Design review of a minibinder against a Burkholderiaceae PAAR motif protein

A loop phenylalanine, followed directly by three methionines, is the most distinctive residue of this site on a PAAR motif protein from Burkholderiaceae. The binder set against it is a helical minibinder of 88 residues. All structures and outcomes here are computed, and none is measured in an experiment.

Target sequence: MNRALIKQWDRTTVGGIVTEGVEDMEHEGTRLSFLYAKVSCPVCKTEGIIAPSGARSDDDFMMMNQRPALEFDICECKCEPKPLVLASQHDMTM

Starting binder: QQHQQQQQQQIQQLVERLAKEALEEAFEKYKGAKSVTLKQMQNTFLFRLLVKVSKEGLTIREASKFINKALDKVEADLRRFVERKKQQ

Predicted starting complex, target first:
């Protein structure tokens, strides 16, 4: 199953917001994000990070030493259960 | 196994063509800039290539080894461009 790349400003299932992206990698004006990028979570009011989830086959691909963040990766904030990160675009997939 | 090898060669040739286009687009984006870093040039090249590969209907996984090779191959050209900007 193809998983879409996450962009800066993409949301989690509880309305968290991905706040970081890779400079000069913009899809339709918005930067692609990366694994371990910061997420501002409005529910638990903490700053989380994007953590890998599920089977990932991106070992062979690095965006300038950054691994891609993929849809349904986990937001490691203080929420339980951990929110999932949702993609806003499905043109670019892994 | 013969079919997989042919498919890989077709993907390789496609990515090499798209990389040539992506390189030209990266140069054009920064043609008038006073300065640019190698990282900016690499990110621009890589992003343009990722977009082009995706428009051809390939996942990044399918093309990843050829994308990585293309990025390595263009590094010297990008460094030369950056250095020329420092001398302006």
């Amino acid at each position: 199953m193809n998983r879409a790349l996450i962009k800066q400003w993409d949301r989690t299932t509880v309305g968290g917001i991905v706040t970081e992206g890779v400079e000069d990698m913009e899809h339709e004006g918005t930067r692609l994000s990366f694994l371990y990028a910061k997420v501002s979570c409005p529910v638990c009011k903490t700053e989380g990070i994007i953590a890998p989830s599920g089977a990932r086959s991106d070992d062979d691909f690095m965006m300038m030493n950054q691994r891609p963040a993929l849809e349904f990766d986990i937001c490691e904030c203080k929420c339980e259960p951990k929110p999932l990160v949702l993609a806003s675009q499905h043109d670019m997939t892994m | 196994q013969q079919h997989q090898q042919q498919q890989q060669q077709q993907i390789q040739q496609l990515v090499e063509r798209l990389a040539k286009e992506a390189l030209e687009e990266a140069f054009e984006k920064y043609k008038g800039a006073k300065s640019v870093t190698l990282k900016q040039m690499q990110n621009t090249f890589l992003f343009r290539l990722l977009v082009k590969v995706s428009k051809e209907g390939l996942t990044i996984r399918e093309a990843s080894k050829f994308i990585n090779k293309a990025l390595d191959k263009v590094e010297a050209d990008l460094r030369r461009f950056v250095e020329r900007k420092k001398q302006q």

That phenylalanine is target F61, and in the starting model binder L46, L50, I60, S64 and I67 gather around it. The binder's second helix also runs along the target loop from E23 to H27, while its third helix begins beside target T93 and M94. Each trial makes one swap in the binder's parent sequence, meaning the best design so far, and is ranked against it.

The first trial, N68F, ranks far worse than the starting binder. The asparagine, on the third helix, only grazes target D60 and F61, and with phenylalanine there the binder cannot be placed on the target with confidence. A bulky nonpolar ring may suit this edge poorly, but no reliable contacts are available to confirm it.

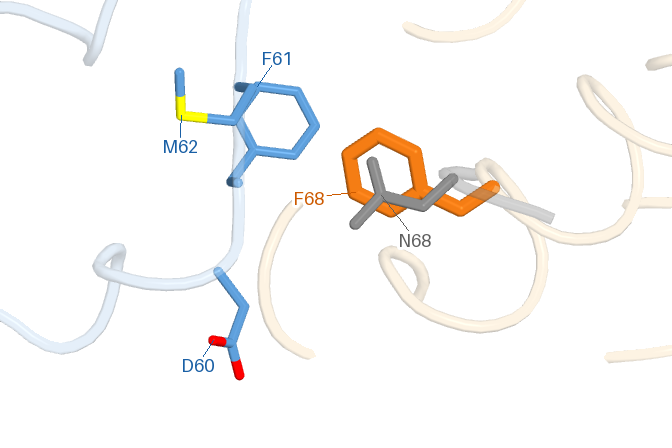
Binder swap N68F, with the old side chain in gray, the new one in orange and target D60, F61 and M62 in blue. The close-ups each come from a single predicted structure, whose polar contacts are dashed; a bond that most other predictions lack is treated as absent in the text.

N43A, on the second helix, is predicted to boost binding greatly. The asparagine hydrogen bonds to the backbone of target E23 and lies against D24 and M25. Alanine gives up that bond and rests on target D24 and M64. A plausible reading is that a small side chain, which also favors helix formation, lets the helix settle more comfortably against these loops. N43A is carried into the parent sequence.

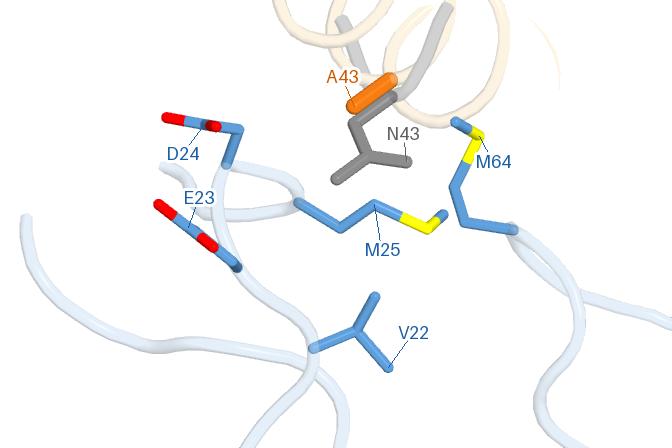
Binder swap N43A beside target E23, D24, M25 and M64.

At the same position, A43R ranks worse. Arginine restores the hydrogen bond to the target E23 backbone, touches M25 and M64, and forms salt bridges with E23 and D24. Both longer residues make that backbone bond and both rank below alanine, which suggests that small size matters more here than polar contacts. Alanine stays.

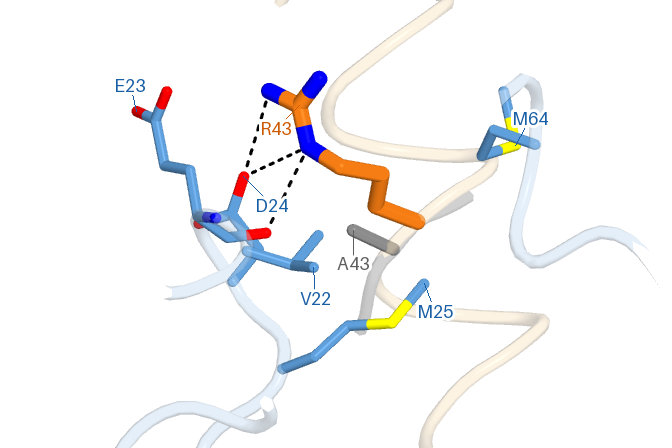
Binder swap A43R beside target E23, D24, M25 and M64.

L50Y is predicted to diminish binding sharply. The leucine reaches from the second helix to target F61, whereas the tyrosine variant finds no dependable binding arrangement. Its larger ring and polar hydroxyl are probably hard to accommodate in these hydrophobic surroundings.

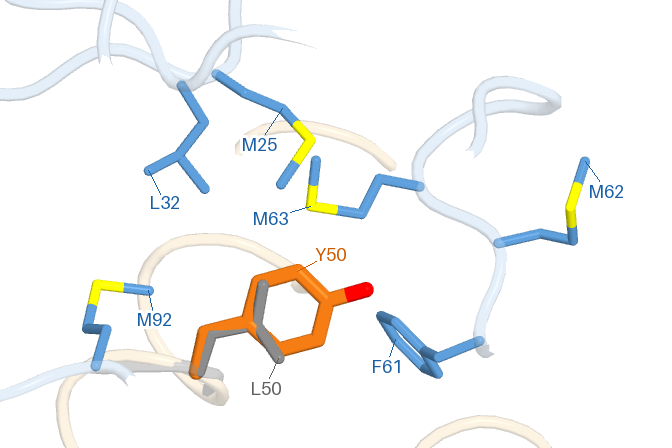
Binder swap L50Y, laid onto the earlier design's pose, with target M25, L32, F61, M63 and M92.

Swapping the binder's own residue 61, R61F, gives a design that ranks worse. This third-helix arginine forms a salt bridge with target D60 and leans on M94. Phenylalanine touches target S57 and M94 but cannot pair with a charge. Elsewhere, binder N68 gains a hydrogen bond to the target D60 backbone and binder I67 leaves target F61. The lost salt bridge is a likely part of the cost.

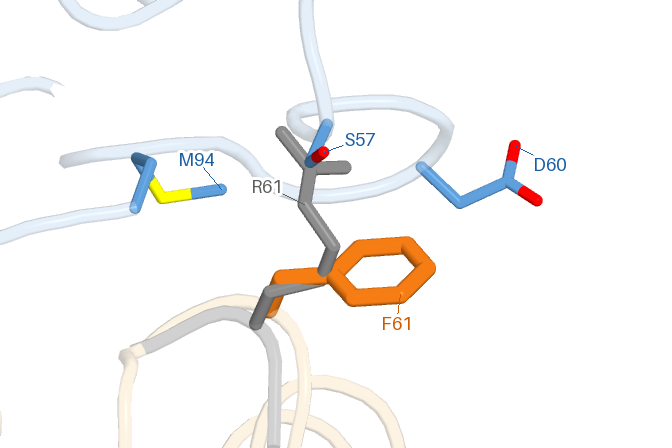
Binder swap R61F with target S57, D60 and M94.

L46I ranks far worse than the parent sequence. On the second helix, leucine lies against target M25, M63 and M64. Isoleucine loses M63, and new contacts from binder K39 to target M64 and binder I60 to target T93 do not compensate. The two side chains are the same size, but isoleucine branches closer to the backbone, so it may lack the shape to reach in among the methionines.

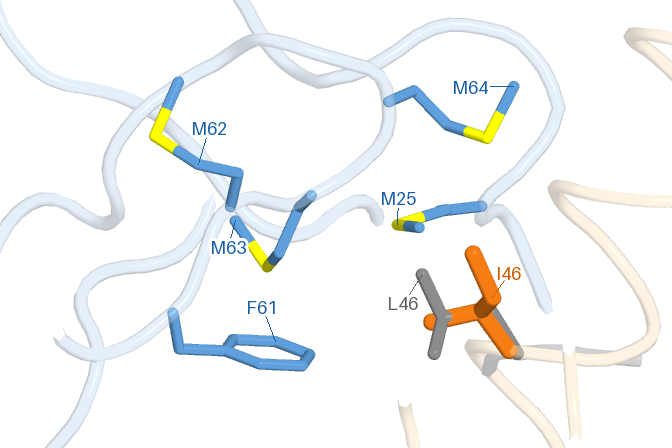
Binder swap L46I among target M25, F61, M63 and M64.

The next trial, S54Y, is predicted to diminish binding severely. Serine sits against target M92 late in the second helix, and the tyrosine variant yields no trustworthy model of the complex. There may simply be too little room for a ring.

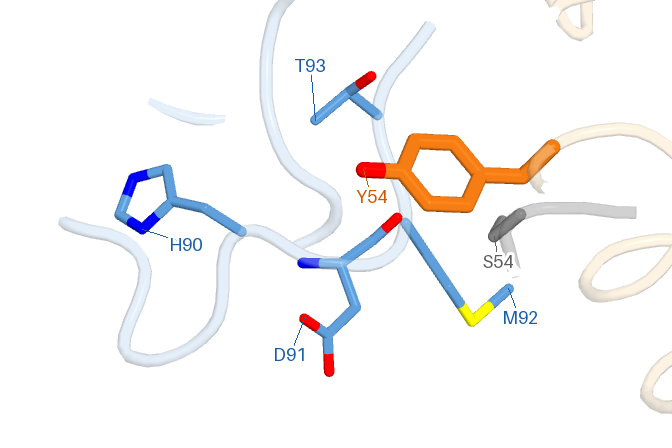
Binder swap S54Y near target H90, D91, M92 and T93.

R48N leaves the ranking about the same. Neither residue holds a steady contact with the target from this second-helix position, which probably explains the indifference. Binder T59 picks up a contact with target N2 to no evident benefit, and the parent sequence keeps its arginine.

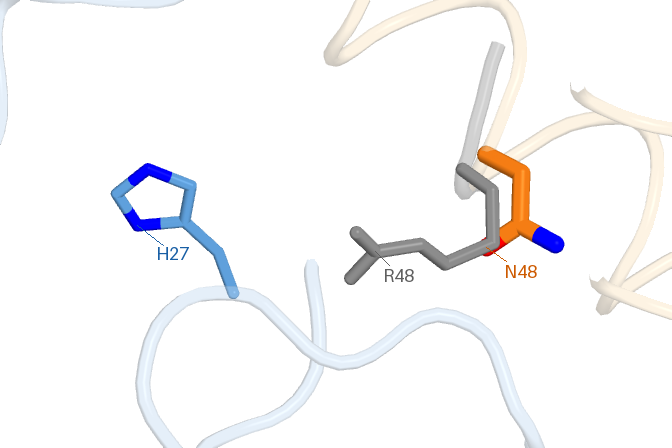
Binder swap R48N with target H27.

With Q40D, the design ranks worse. The glutamine, on the second helix, rests against target D24, and aspartate puts a negative charge close to that same acidic side chain. Repulsion is the natural inference, although binder I67 also loses touch with target F61.

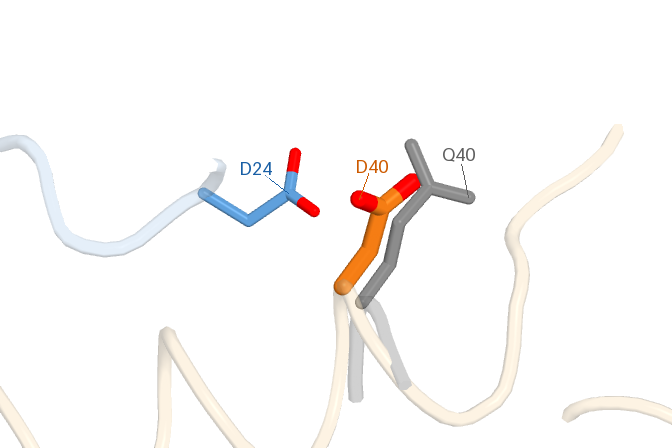
Binder swap Q40D next to target D24.

N68H ranks roughly level with the parent sequence and is not kept. In this background the asparagine touches target F61. Histidine does too, and adds a hydrogen bond to the target M62 backbone, while binder I67 loses its contact with that phenylalanine. The gain and loss may cancel. A modest polar ring thus appears tolerable at position 68.

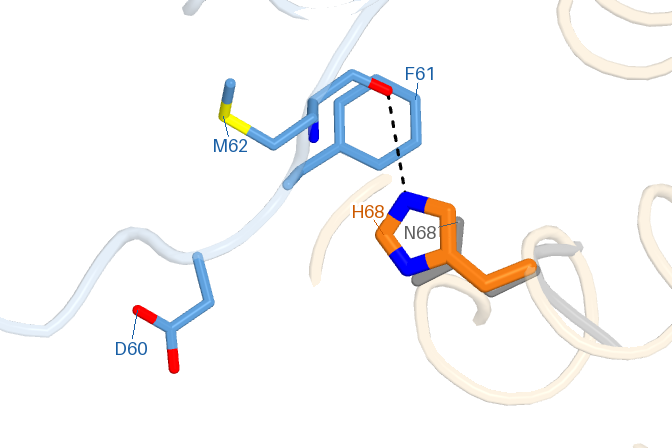
Binder swap N68H with target D60, F61 and M62.

I67F, on the third helix, ranks far worse. Both side chains touch target F61, so the ring finds no new partner, and binder L46 loses target M63. That contact also disappears with L46I, which hints that the larger residue disturbs an important fit on the neighboring helix. An added contact between binder I60 and target T93 does not rescue it.

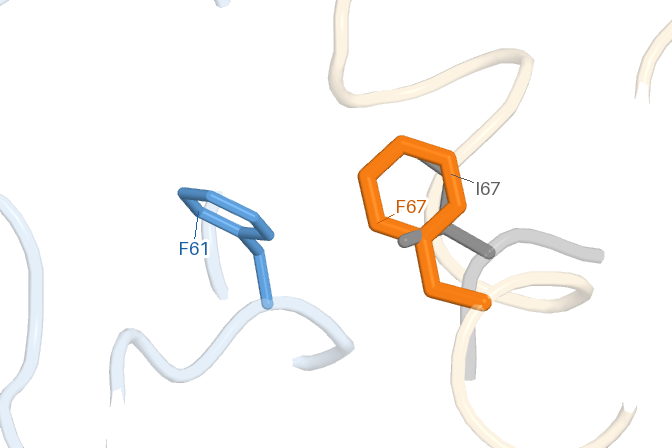
Binder swap I67F beside target F61.

R48Q makes no appreciable difference to predicted binding. Glutamine, like arginine and asparagine before it, has no lasting contact with the target, so the position appears permissive. The swap is not carried forward.

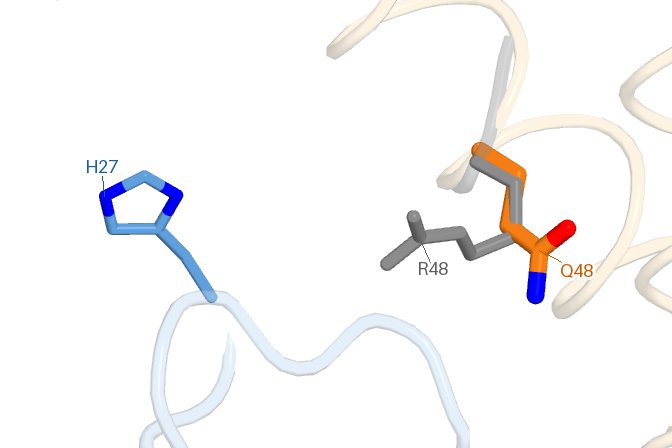
Binder swap R48Q with target H27.

K39R is predicted to boost binding. The lysine, on the second helix, only brushes target M64. Arginine lies against target E23, D24 and M64, hydrogen bonds to the E23 backbone and forms a salt bridge with D24. Binder A43 also gains target M25, and binder I60 gains target T93. Arginine's broad charged head seems to suit this acidic loop when it arrives from position 39, where there may be more room than at 43. K39R joins N43A in the parent sequence.

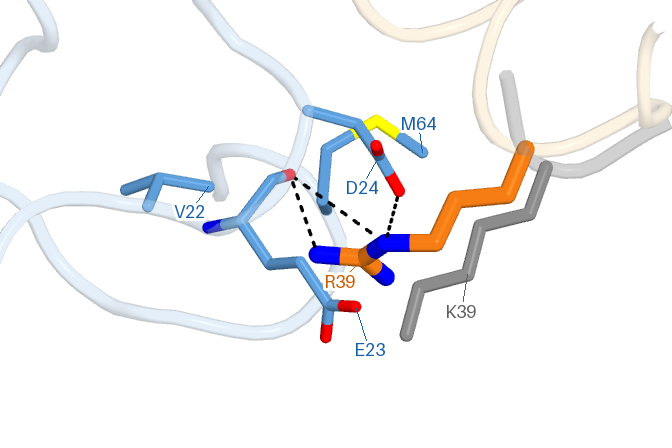
Binder swap K39R with target V22, E23, D24 and M64.

N68E ranks worse than this updated parent sequence. Here the asparagine hydrogen bonds to the backbone of target D60. Glutamate touches target F61 but loses that bond, and binder R39 no longer rests against target E23. Unlike asparagine or histidine, glutamate has no side-chain hydrogen bond donor, and its charge may be unwelcome near target D60.

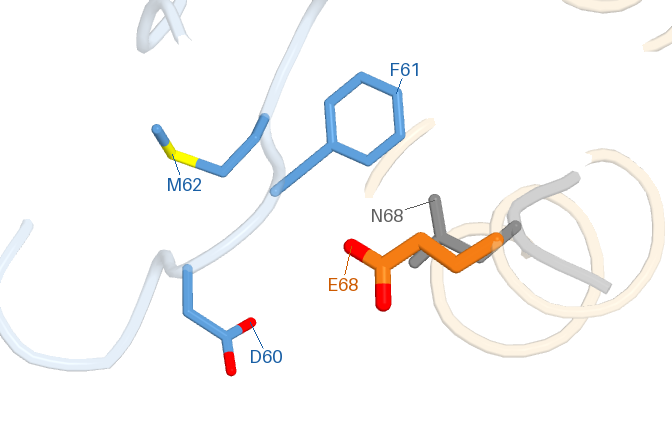
Binder swap N68E with target D60, F61 and M62.

After F47I, the ranking is essentially unchanged. From the second helix, phenylalanine spreads over target M25, E26, H27, L32 and M92. Isoleucine gives up H27 and M92, and the contacts of binder A43 with target M25 and binder I60 with target T93 also lapse. Hydrophobic cover over the rest of the patch may be sufficient. The parent sequence retains F47.

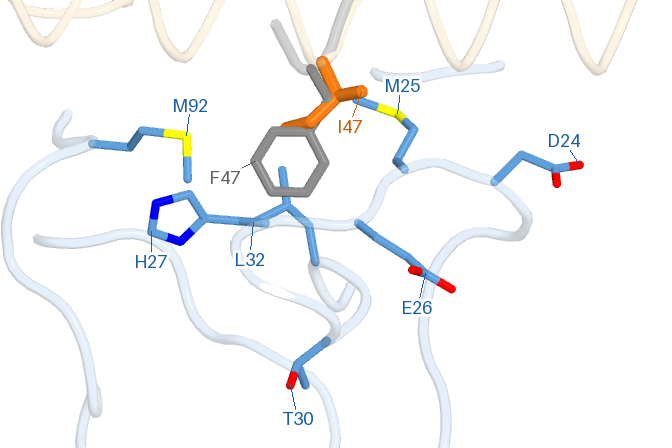
Binder swap F47I among target M25, E26, H27, L32 and M92.

S54Y, tried again with R39 now present, ranks far worse. Serine's contact with target M92 once more gives way to a complex that cannot be modelled with confidence. The same result in both backgrounds supports the idea of a local limit on size.

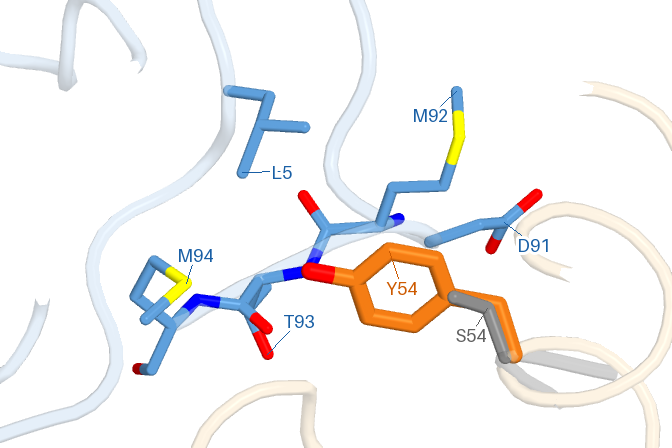
Binder swap S54Y, laid onto the earlier design's pose, with target L5, D91, M92, T93 and M94.

L50F is predicted to diminish binding. Leucine touches target F61, while phenylalanine also reaches target L5, M25, L32 and M63, and binder L46 gains target M64. However, binder R39 loses its salt bridge with target D24 and its packing against E23, and binder I60 loses target L5. Taken with L50Y, this suggests that a ring here is bulky enough to unsettle other parts of the interface.

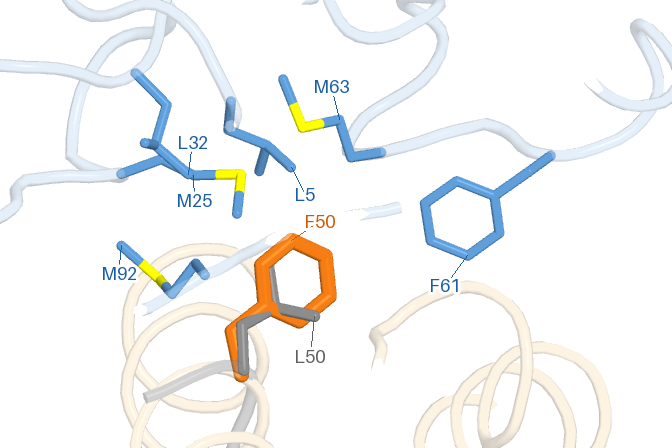
Binder swap L50F among target L5, M25, L32, F61 and M63.

V51M, on the second helix, ranks worse. Valine scarcely reaches target M92, whereas methionine lies against both H27 and M92. Binder R39 again loses its salt bridge with target D24 and its packing against E23, and binder A43 parts from target M25. As with L50F, extra local contact seems to come at the expense of the fit along the acidic loop.

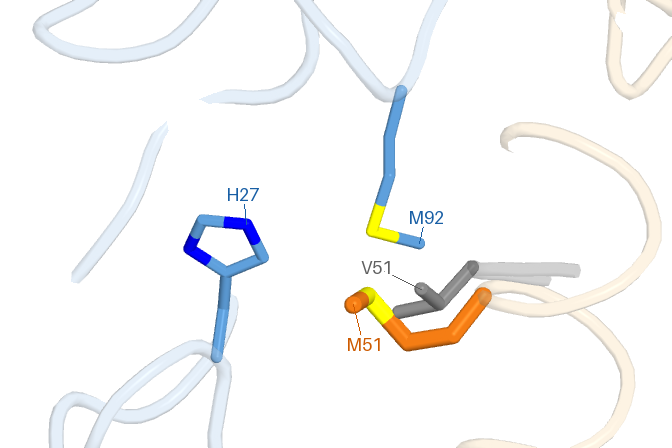
Binder swap V51M with target H27 and M92.

The best design overall carries N43A and K39R. It ranks far better than the starting binder, and its interface is predicted with confidence.

Final binder: QQHQQQQQQQIQQLVERLAKEALEEAFEKYKGAKSVTLRQMQATFLFRLLVKVSKEGLTIREASKFINKALDKVEADLRRFVERKKQQ

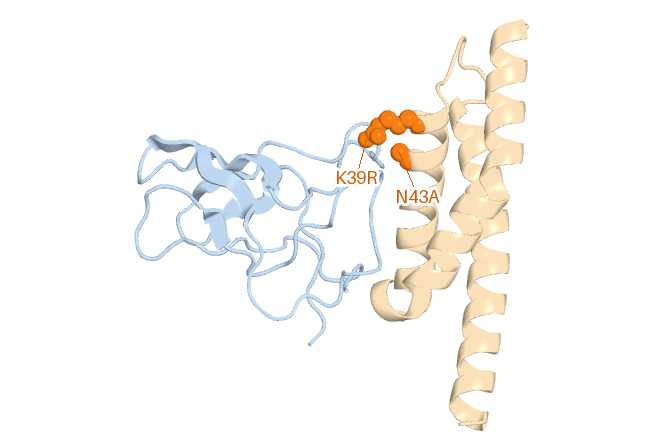
The whole final complex, with the target in pale blue, the binder in pale orange and the side chains from K39R and N43A as orange spheres.

The predictions favor a binder that meets the target's phenylalanine and methionines with aliphatic side chains of a particular shape. Leucine at binder position 46 reaches target M25 and M63, and leucine at 50 rests on target F61. Binder I60, which no trial varies, touches target L5, F61 and M94 and pairs backbone to backbone with T93. Position 47 accepts either phenylalanine or isoleucine over target M25 and L32.

Along the target's acidic E23 and D24, the predictions favor arginine at binder position 39, neutral glutamine at 40 and a small alanine at 43. Near target D60 they favor arginine at binder position 61 and a hydrogen bond donor such as asparagine or histidine at 68, while position 48 tolerates the polar swaps tried. They weigh against acidic residues at 40 and 68, isoleucine at 46, methionine at 51, and the large aromatics tried at 50, 54, 61, 67 and 68, even where a bigger side chain touches more of the target.